# Changing a minibinder against the UPF0102 protein QS721_08475

Target, from Endozoicomonadaceae, possibly one domain of the protein: MPWTLRKINHQGEKAEKSALQYLKKQGLKFLSKNFACTYGELDLIMLDSDTLTFIEVRFRSKSRFGSPAESITQSKMKKIRMAANIFLQHNSQHKRRFCRFDAVTITHDDDSNQNRLQWTKGAF

Starting binder, 67 residues: DDYIVTFFLRNGRTVQLTLSEFARFAGADPAEIIRAAGTERGREIYREAREYNPAFSRELARRDRAQ

This is the structural model for those sequences.
Amino acid sequence: MPWTLRKINHQGEKAEKSALQYLKKQGLKFLSKNFACTYGELDLIMLDSDTLTFIEVRFRSKSRFGSPAESITQSKMKKIRMAANIFLQHNSQHKRRFCRFDAVTITHDDDSNQNRLQWTKGAF
Amino acid sequence: DDYIVTFFLRNGRTVQLTLSEFARFAGADPAEIIRAAGTERGREIYREAREYNPAFSRELARRDRAQ
């Protein structure tokens, strides 16, 4: 199939923008967002000093039962790693950098109407 | 623009258009494109746009260069 169609999730877009703004305030340099290839997608690509950082952004409602944040699946991790390899093939200026895979989880508590951001370095 | 269309290029890269942009290049109703997603009709819509609308191929190439 030469093309795919996806519906835009407005909460996901807000979460991604919030994650980007937060990480820029932490000193990370923006490189790219929403990189896609046949193997997967990368939400945010940033530099943490000299470290090339691939950031997966997740939006969650706190009203879901269960205390731990939902983990990124092994299948999703594999797709992210494959997409990162493709990104590096097209951006050889970054091939010698250490790479890190981070997660940013934005949790919305419907009862308090507040968002909380958790940045996990090296989440996978 | 509630939809994004991702095209898989022969060089292994991708480019994105909005649904509205693809519909204009293909000469198709956006609703037809939504229904055609994942079907042989969707493959035909793409093939015909590539074959009969040179502006479509130029735009895909332009976006590929810009990323």
């Amino acid at each position: 199939m030469p093309w795919t169609l996806r519906k835009i999730n407005h909460q996901g877009e807000k979460a991604e923008k919030s994650a980007l703004q937060y990480l820029k305030k932490q000193g990370l340099k923006f490189l790219s967002k929403n990189f896609a290839c046949t193997y997967g997608e990368l939400d945010l690509i940033m530099l943490d000093s000299d470290t090339l950082t691939f950031i997966e952004v997740r939006f969650r409602s706190k009203s879901r039962f269960g205390s731990p944040a939902e983990s990124i699946t092994q299948s999703k991790m594999k797709k992210i790693r494959m997409a990162a390899n493709i990104f590096l093939q097209h951006n050889s200026q970054h091939k010698r950098r250490f790479c890190r895979f981070d997660a940013v989880t934005i949790t919305h508590d419907d009862d308090s109407n507040q968002n909380r951001l958790q940045w996990t370095k090296g989440a996978f | 623009d509630d939809y994004i269309v991702t095209f898989f290029l022969r060089n292994g890269r991708t480019v994105q258009l909005t649904l509205s942009e693809f519909a204009r290049f293909a000469g198709a109703d956006p609703a037809e494109i939504i229904r055609a997603a994942g079907t042989e009709r969707g493959r035909e819509i793409y093939r015909e746009a590539r074959e009969y609308n040179p502006a479509f191929s130029r735009e895909l190439a332009r976006r590929d260069r810009a990323q």

The binder's first strand pairs with the target's N-terminal stretch, Pro2 to Ile8, while its helices gather around target Trp3. Its second strand reaches target Ala36, Cys37 and His90. All structures and outcomes here are computed predictions, not laboratory measurements.

Each variant is built on and compared with the best design so far. Its changes are dropped unless stated otherwise.

## 1. D1F/Y46M

Binder Asp1 has no steady target contact, while Tyr46 packs against target Pro2 and Trp3. The predicted result is a loss of binding relative to the starting design. No reliable bound arrangement emerges, but methionine may cover those two target rings less well than a flat tyrosine does.

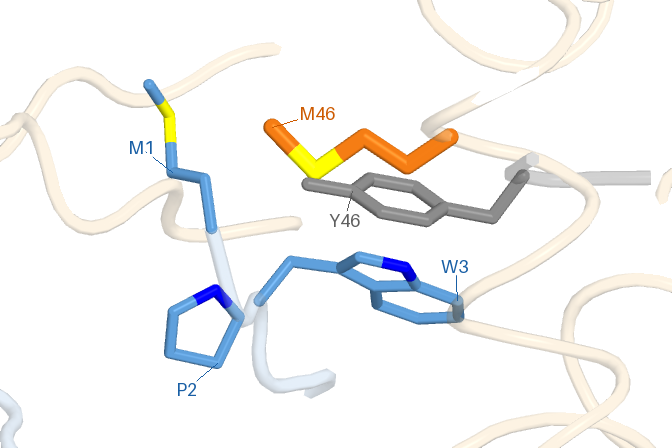
Y46M beside target Met1, Pro2 and Trp3, with the old side chain gray, the new one orange and target residues blue. Here and below, any dashes link polar atoms that lie close in one sampled model; the discussion ignores those that don't recur across predictions.

## 2. F7K/F8S/G42V

Binder Phe7 touches target Trp3, and Gly42 hydrogen-bonds to it through the backbone. Binder Phe8 spans target Pro2, Trp3, Thr4, Cys37 and Thr38. The combination is predicted to be strongly affinity-reducing. Its placement is uncertain, though losing two aromatic rings and adding bulk at a glycine could each disrupt the pocket around target Trp3.

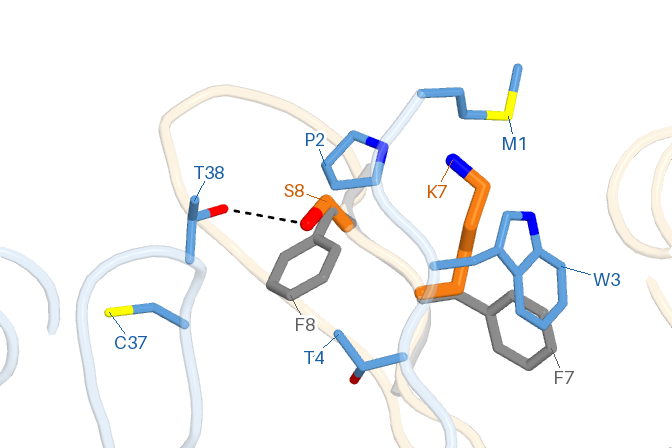
F8S and F7K near target Pro2, Trp3, Thr4 and Cys37.

## 3. T6Q/I33L

Binder Thr6 pairs with target Thr4 through the backbone, and binder Ile33 packs on target Trp3. With these changes, predicted affinity holds steady. Both contacts survive, and a few appear elsewhere. Backbone pairing needs no particular side chain, and leucine resembles isoleucine, which probably explains the tolerance.

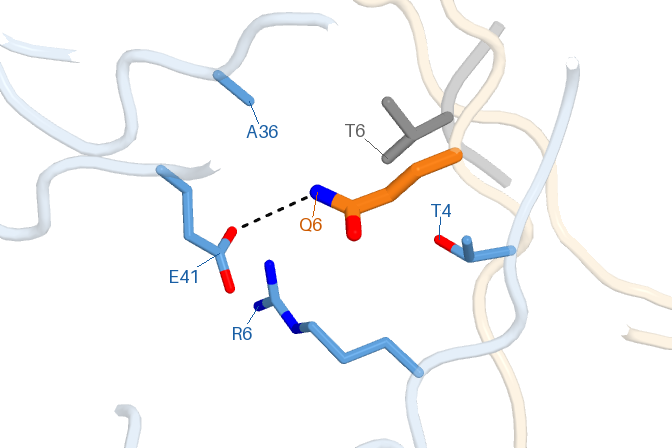
T6Q near target Thr4, Arg6, Ala36 and Glu41.

## 4. F8Y/A37N

Binder Phe8 lies across target Trp3 and its neighbours, while binder Ala37 touches target Trp3 and Leu5. Modelled binding comes out about equal to the best design so far. Tyr8 hydrogen-bonds to target Thr4 but stops packing on Pro2, and Asn37 bonds to the target's Leu5 backbone. New hydrogen bonds often merely replace bonds to water, which may be the case here.

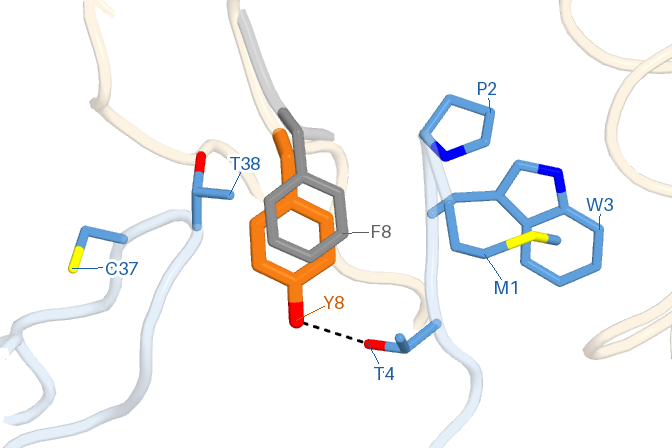
F8Y among target Pro2, Trp3, Thr4, Cys37 and Thr38.

## 5. R13L/T14A

Binder Arg13 packs against and hydrogen-bonds to target His90. Binder Thr14 touches target Ala36 and Cys37, bonding to the Ala36 backbone. The result is a large predicted gain in binding, and both changes are carried forward.

Leu13 packs on target Phe35 as well as His90, Ala14 pairs backbone to backbone with target Ala36, and binder Asn11 now engages His90 too. A compact hydrophobic side chain and closer strand pairing plausibly work together, though their shares cannot be separated.

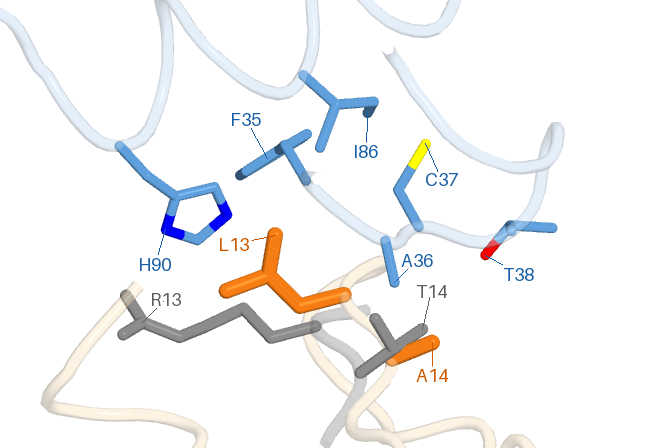
R13L and T14A against target Phe35, Ala36, Cys37 and His90.

## 6. T6D/L13F/Y46N

Binder Thr6 pairs with target Thr4, Leu13 sits against target Phe35 and His90, and Tyr46 covers target Pro2 and Trp3. Prediction marks this set as sharply affinity-reducing.

Asp6 forms a salt bridge with target Arg6 but lies close to the like-charged Glu41. Phe13 additionally reaches target Ile86, while Asn46 loses target Pro2. Binder Gly12 also loses a hydrogen bond to target Thr38. Repulsion and disturbed packing may outweigh the added contacts.

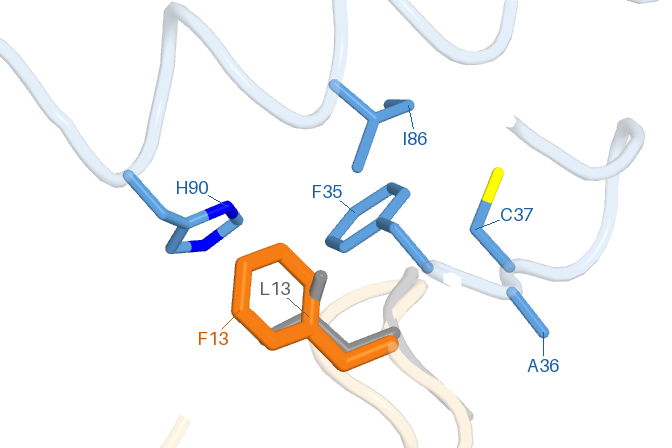
L13F near target Phe35, Ile86 and His90.

## 7. I4E/L13Y/F22I

Binder Ile4 packs on target Arg6 and Ile8, Leu13 on target Phe35 and His90, and Phe22 on target Trp3. When all three are replaced, predicted affinity falls steeply. The model finds no dependable binding position. Charge beside target Ile8, crowding at binder position 13 and a gap beside target Trp3 are all possible causes.

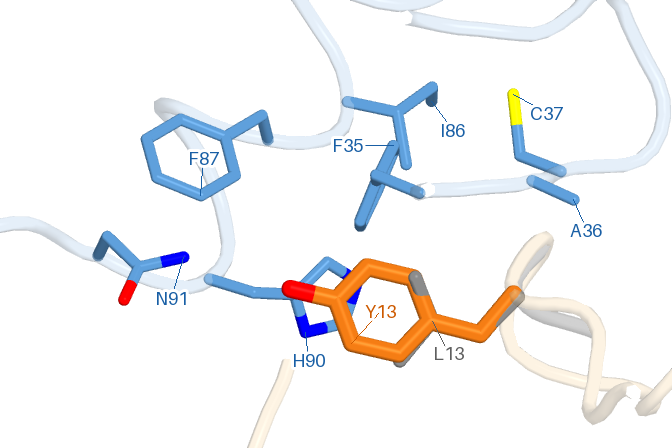
L13Y near target Phe35, Ile86, Phe87 and His90.

## 8. Y3H/R43E/Q67R

Binder Tyr3 rests on target Leu5, Arg6 and Lys7, and Arg43 on target Met1 and Pro2. Binder Gln67 hydrogen-bonds to the target's Ala36 backbone. Predicted binding comes out stronger, and all three changes join the best design so far.

His3 and Glu43 keep their predecessors' partners, while Arg67 trades the hydrogen bond for packing on target Phe35. Glutamate may suit the target's positively charged N-terminal region better than arginine, but the contacts single out no cause.

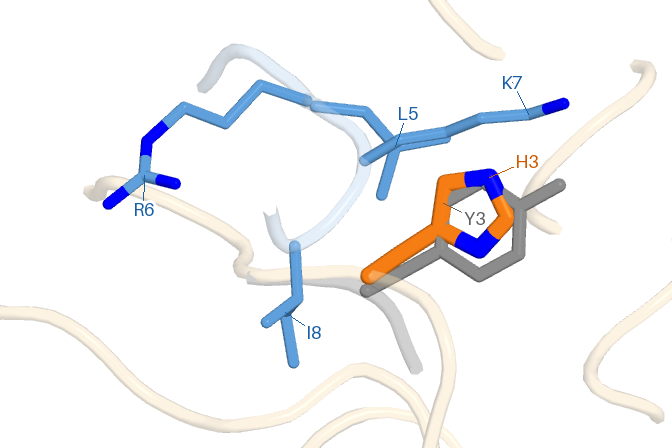
Y3H alongside target Leu5, Arg6 and Lys7.

## 9. H3Y/L13R

Two starting residues return, replacing binder His3, on target Leu5 to Lys7, and Leu13, on target Phe35 and His90. The result is a large loss in predicted binding. Tyr3 keeps the same partners, whereas Arg13 regains its hydrogen bond to target His90 and gives up Phe35. This suggests that hydrophobic packing matters more here than the hydrogen bond, although position 3 may contribute.

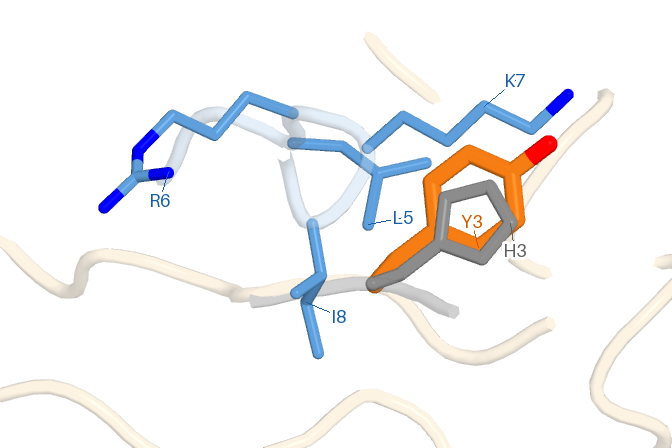
H3Y alongside target Leu5, Arg6 and Lys7.

## 10. D2E/F22Y/Y46R

Binder Asp2 pairs with the backbone of target Ile8. Binder Phe22 and Tyr46 both touch target Trp3, and Tyr46 also touches Pro2. These changes are predicted to be affinity-reducing. Glu2 preserves the pairing, but Tyr22 only grazes target Trp3, and Arg46 exchanges target Pro2 for packing and a hydrogen bond at Met1. A looser fit around the tryptophan is the likely cost.

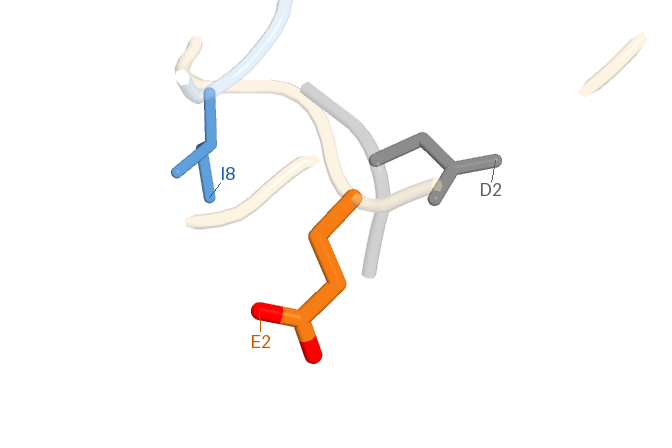
D2E beside target Ile8.

## 11. F8Y/Q16E/E43R

Binder Phe8 packs on target Pro2, Trp3, Thr4 and Thr38. Binder Gln16 touches target Ala36 and hydrogen-bonds to Glu41, while binder Glu43 meets target Met1 and Pro2. Once they are changed, computed affinity falls.

Tyr8 again bonds to target Thr4, and neither it nor Arg43 packs on target Pro2. Glu16 abandons both of glutamine's partners for a salt bridge with target Arg6. Since F8Y appeared in a neutral variant earlier, the other two changes are the likelier causes.

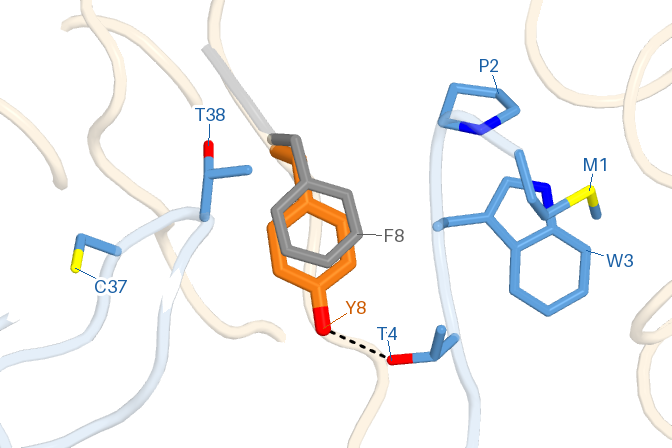
F8Y among target Pro2, Trp3, Thr4, Cys37 and Thr38.

## 12. H3D/F22Y

Binder His3 lies along target Leu5, Arg6 and Lys7, and binder Phe22 borders target Trp3. Predicted binding comes out far weaker than for the best design so far, with no trustworthy placement. Despite the positive charges nearby, aspartate may be too small to replace a ring's packing. F22Y, which loosened the contact with target Trp3 before, is also suspect.

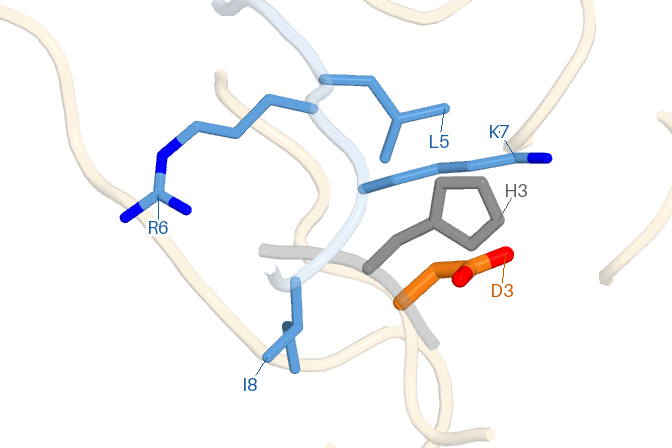
H3D laid onto the earlier design's pose, near target Leu5, Arg6 and Lys7.

## 13. I4D/G12V

Binder Ile4 pairs with target Arg6 and packs on it and Ile8, while binder Gly12 makes backbone hydrogen bonds with target Thr38. The predicted result is a major loss of binding, and the arrangement is unresolved. Aspartate removes hydrophobic surface, and valine may strain the turn, since glycine can adopt backbone angles that other residues resist.

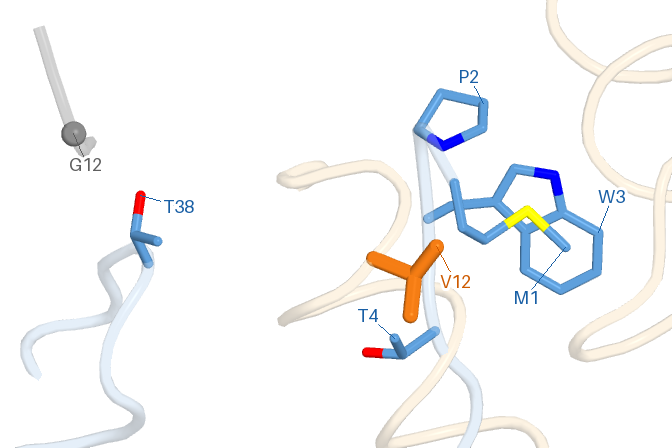
G12V laid onto the earlier design's pose, with target Pro2, Trp3, Thr4 and Thr38.

## 14. F7W/L13F

Binder Phe7 contacts target Trp3, and binder Leu13 contacts target Phe35 and His90. Enlarging both is predicted to be heavily affinity-reducing. No convincing complex forms, so crowding is only a guess. Still, every variant with an aromatic residue at position 13 has fared poorly, always alongside other changes.

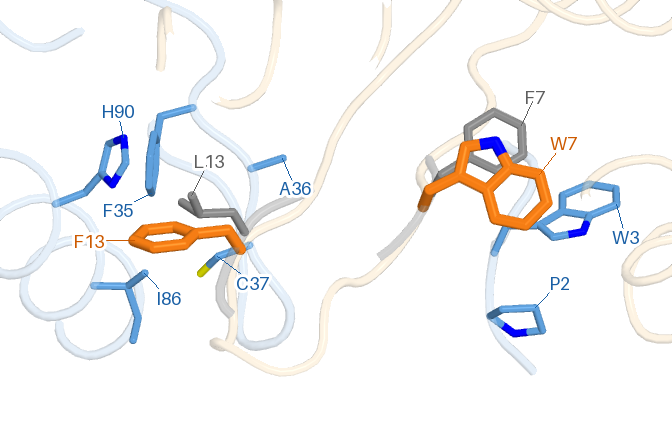
L13F and F7W with target Trp3, Phe35, Ile86 and His90.

## 15. V5H/F8E

Binder Val5 and Phe8 both pack on target Trp3, with Phe8 also covering Pro2, Thr4 and Thr38. With these replacements, modelled affinity drops sharply. The binder's position is in doubt, but polar and charged groups probably suit this largely nonpolar contact poorly.

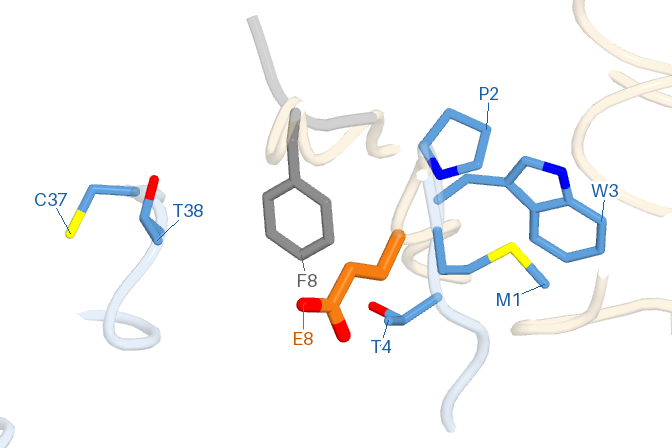
F8E laid onto the earlier design's pose, near target Pro2, Trp3, Thr4 and Thr38.

## 16. A14K/T39A

Binder Ala14 pairs with target Ala36 and packs on Cys37, while binder Thr39 just brushes target Met1. Predicted binding comes out much weaker, without a settled pose. Because Thr39 offers so little contact, a long, charged lysine obstructing the strand pairing seems the likelier explanation.

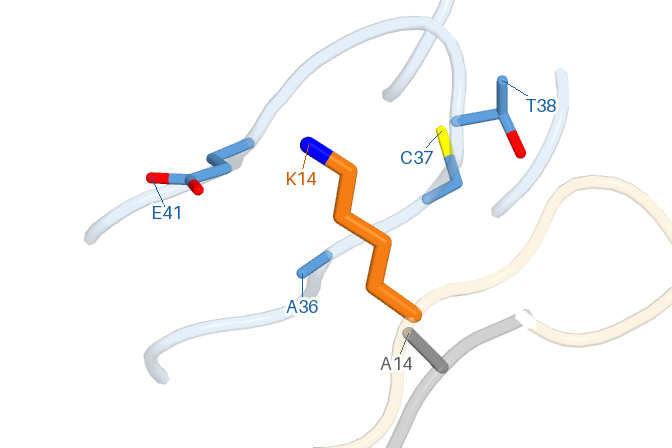
A14K near target Ala36, Cys37, Thr38 and Glu41.

## 17. I34M/A37W

Binder Ile34 and Ala37 both pack on target Leu5, and Ala37 also meets Trp3. The result is a large predicted loss of binding. Met34 scarcely reaches target Leu5, and Trp37 leaves it, lying against target Trp3 and Thr4 instead. The bulky ring may not fit where alanine sits, leaving the leucine poorly covered.

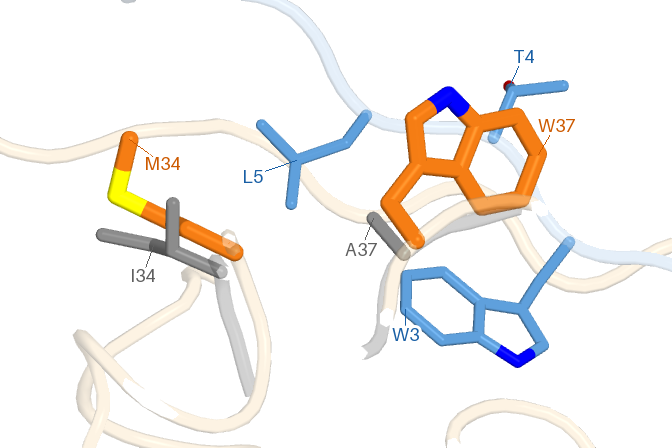
A37W and I34M around target Trp3, Thr4 and Leu5.

## 18. A37F/Y46F

Binder Ala37 touches target Trp3 and Leu5, and binder Tyr46 touches target Pro2 and Trp3. This pair is predicted to be strongly affinity-reducing. Both phenylalanines keep those partners, and Phe37 adds target Thr4. However, binder Gly42 loses its hydrogen bond to target Trp3, and Glu43 leaves target Pro2. Bulk at position 37 may displace the neighbouring helix, though the missing tyrosine hydroxyl could also matter.

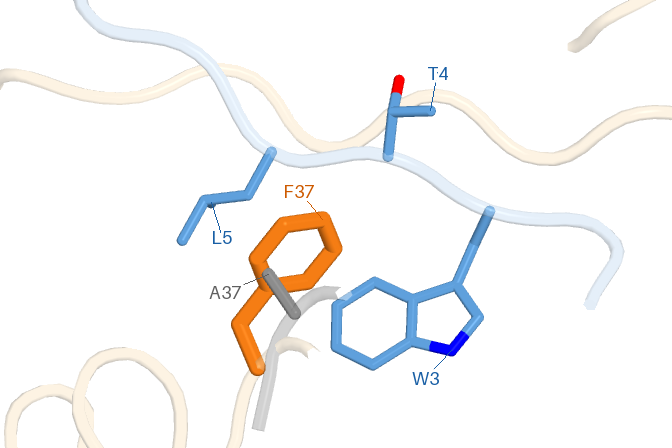
A37F against target Trp3, Thr4 and Leu5.

## What this target wants from a binder

The best design overall is variant 8, carrying Y3H/R13L/T14A/R43E/Q67R. Its interface is modelled with confidence, and it is predicted to bind far better than the start.

Final sequence: DDHIVTFFLRNGLAVQLTLSEFARFAGADPAEIIRAAGTERGEEIYREAREYNPAFSRELARRDRAR

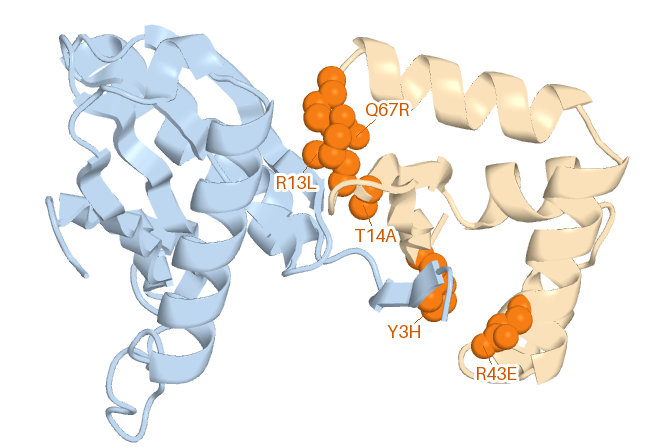
The final complex, with the target pale blue, the binder pale orange and side chains that differ from the start as orange spheres.

Every variant combines changes, so single-position preferences remain inferences. The predictions favor backbone pairing along target Pro2 to Ile8, with a ring at binder position 3 and hydrophobic Ile4. They also favor a snug pocket for target Trp3, built from binder Val5, Phe7, Phe8, Phe22, Ile33, Gly42 and Tyr46, with Ile34 and a small residue at 37 covering target Leu5. Gln6, Leu33, Tyr8 and Asn37 appear tolerated in the binder.

At the second patch, the predictions favor binder Leu13 against target Phe35 and His90, flanked by Gly12 and Ala14 for backbone pairing, with neutral Gln16 facing target Glu41. Binder Glu43 and Arg67 belong to the favored set, though their separate roles are unknown.

The predictions argue against charged replacements for the binder's hydrophobic contacts, aromatic rings at positions 13 and 37, and extra bulk at 12, 14 and 42. Here an added hydrogen bond or salt bridge does not appear to repay lost packing.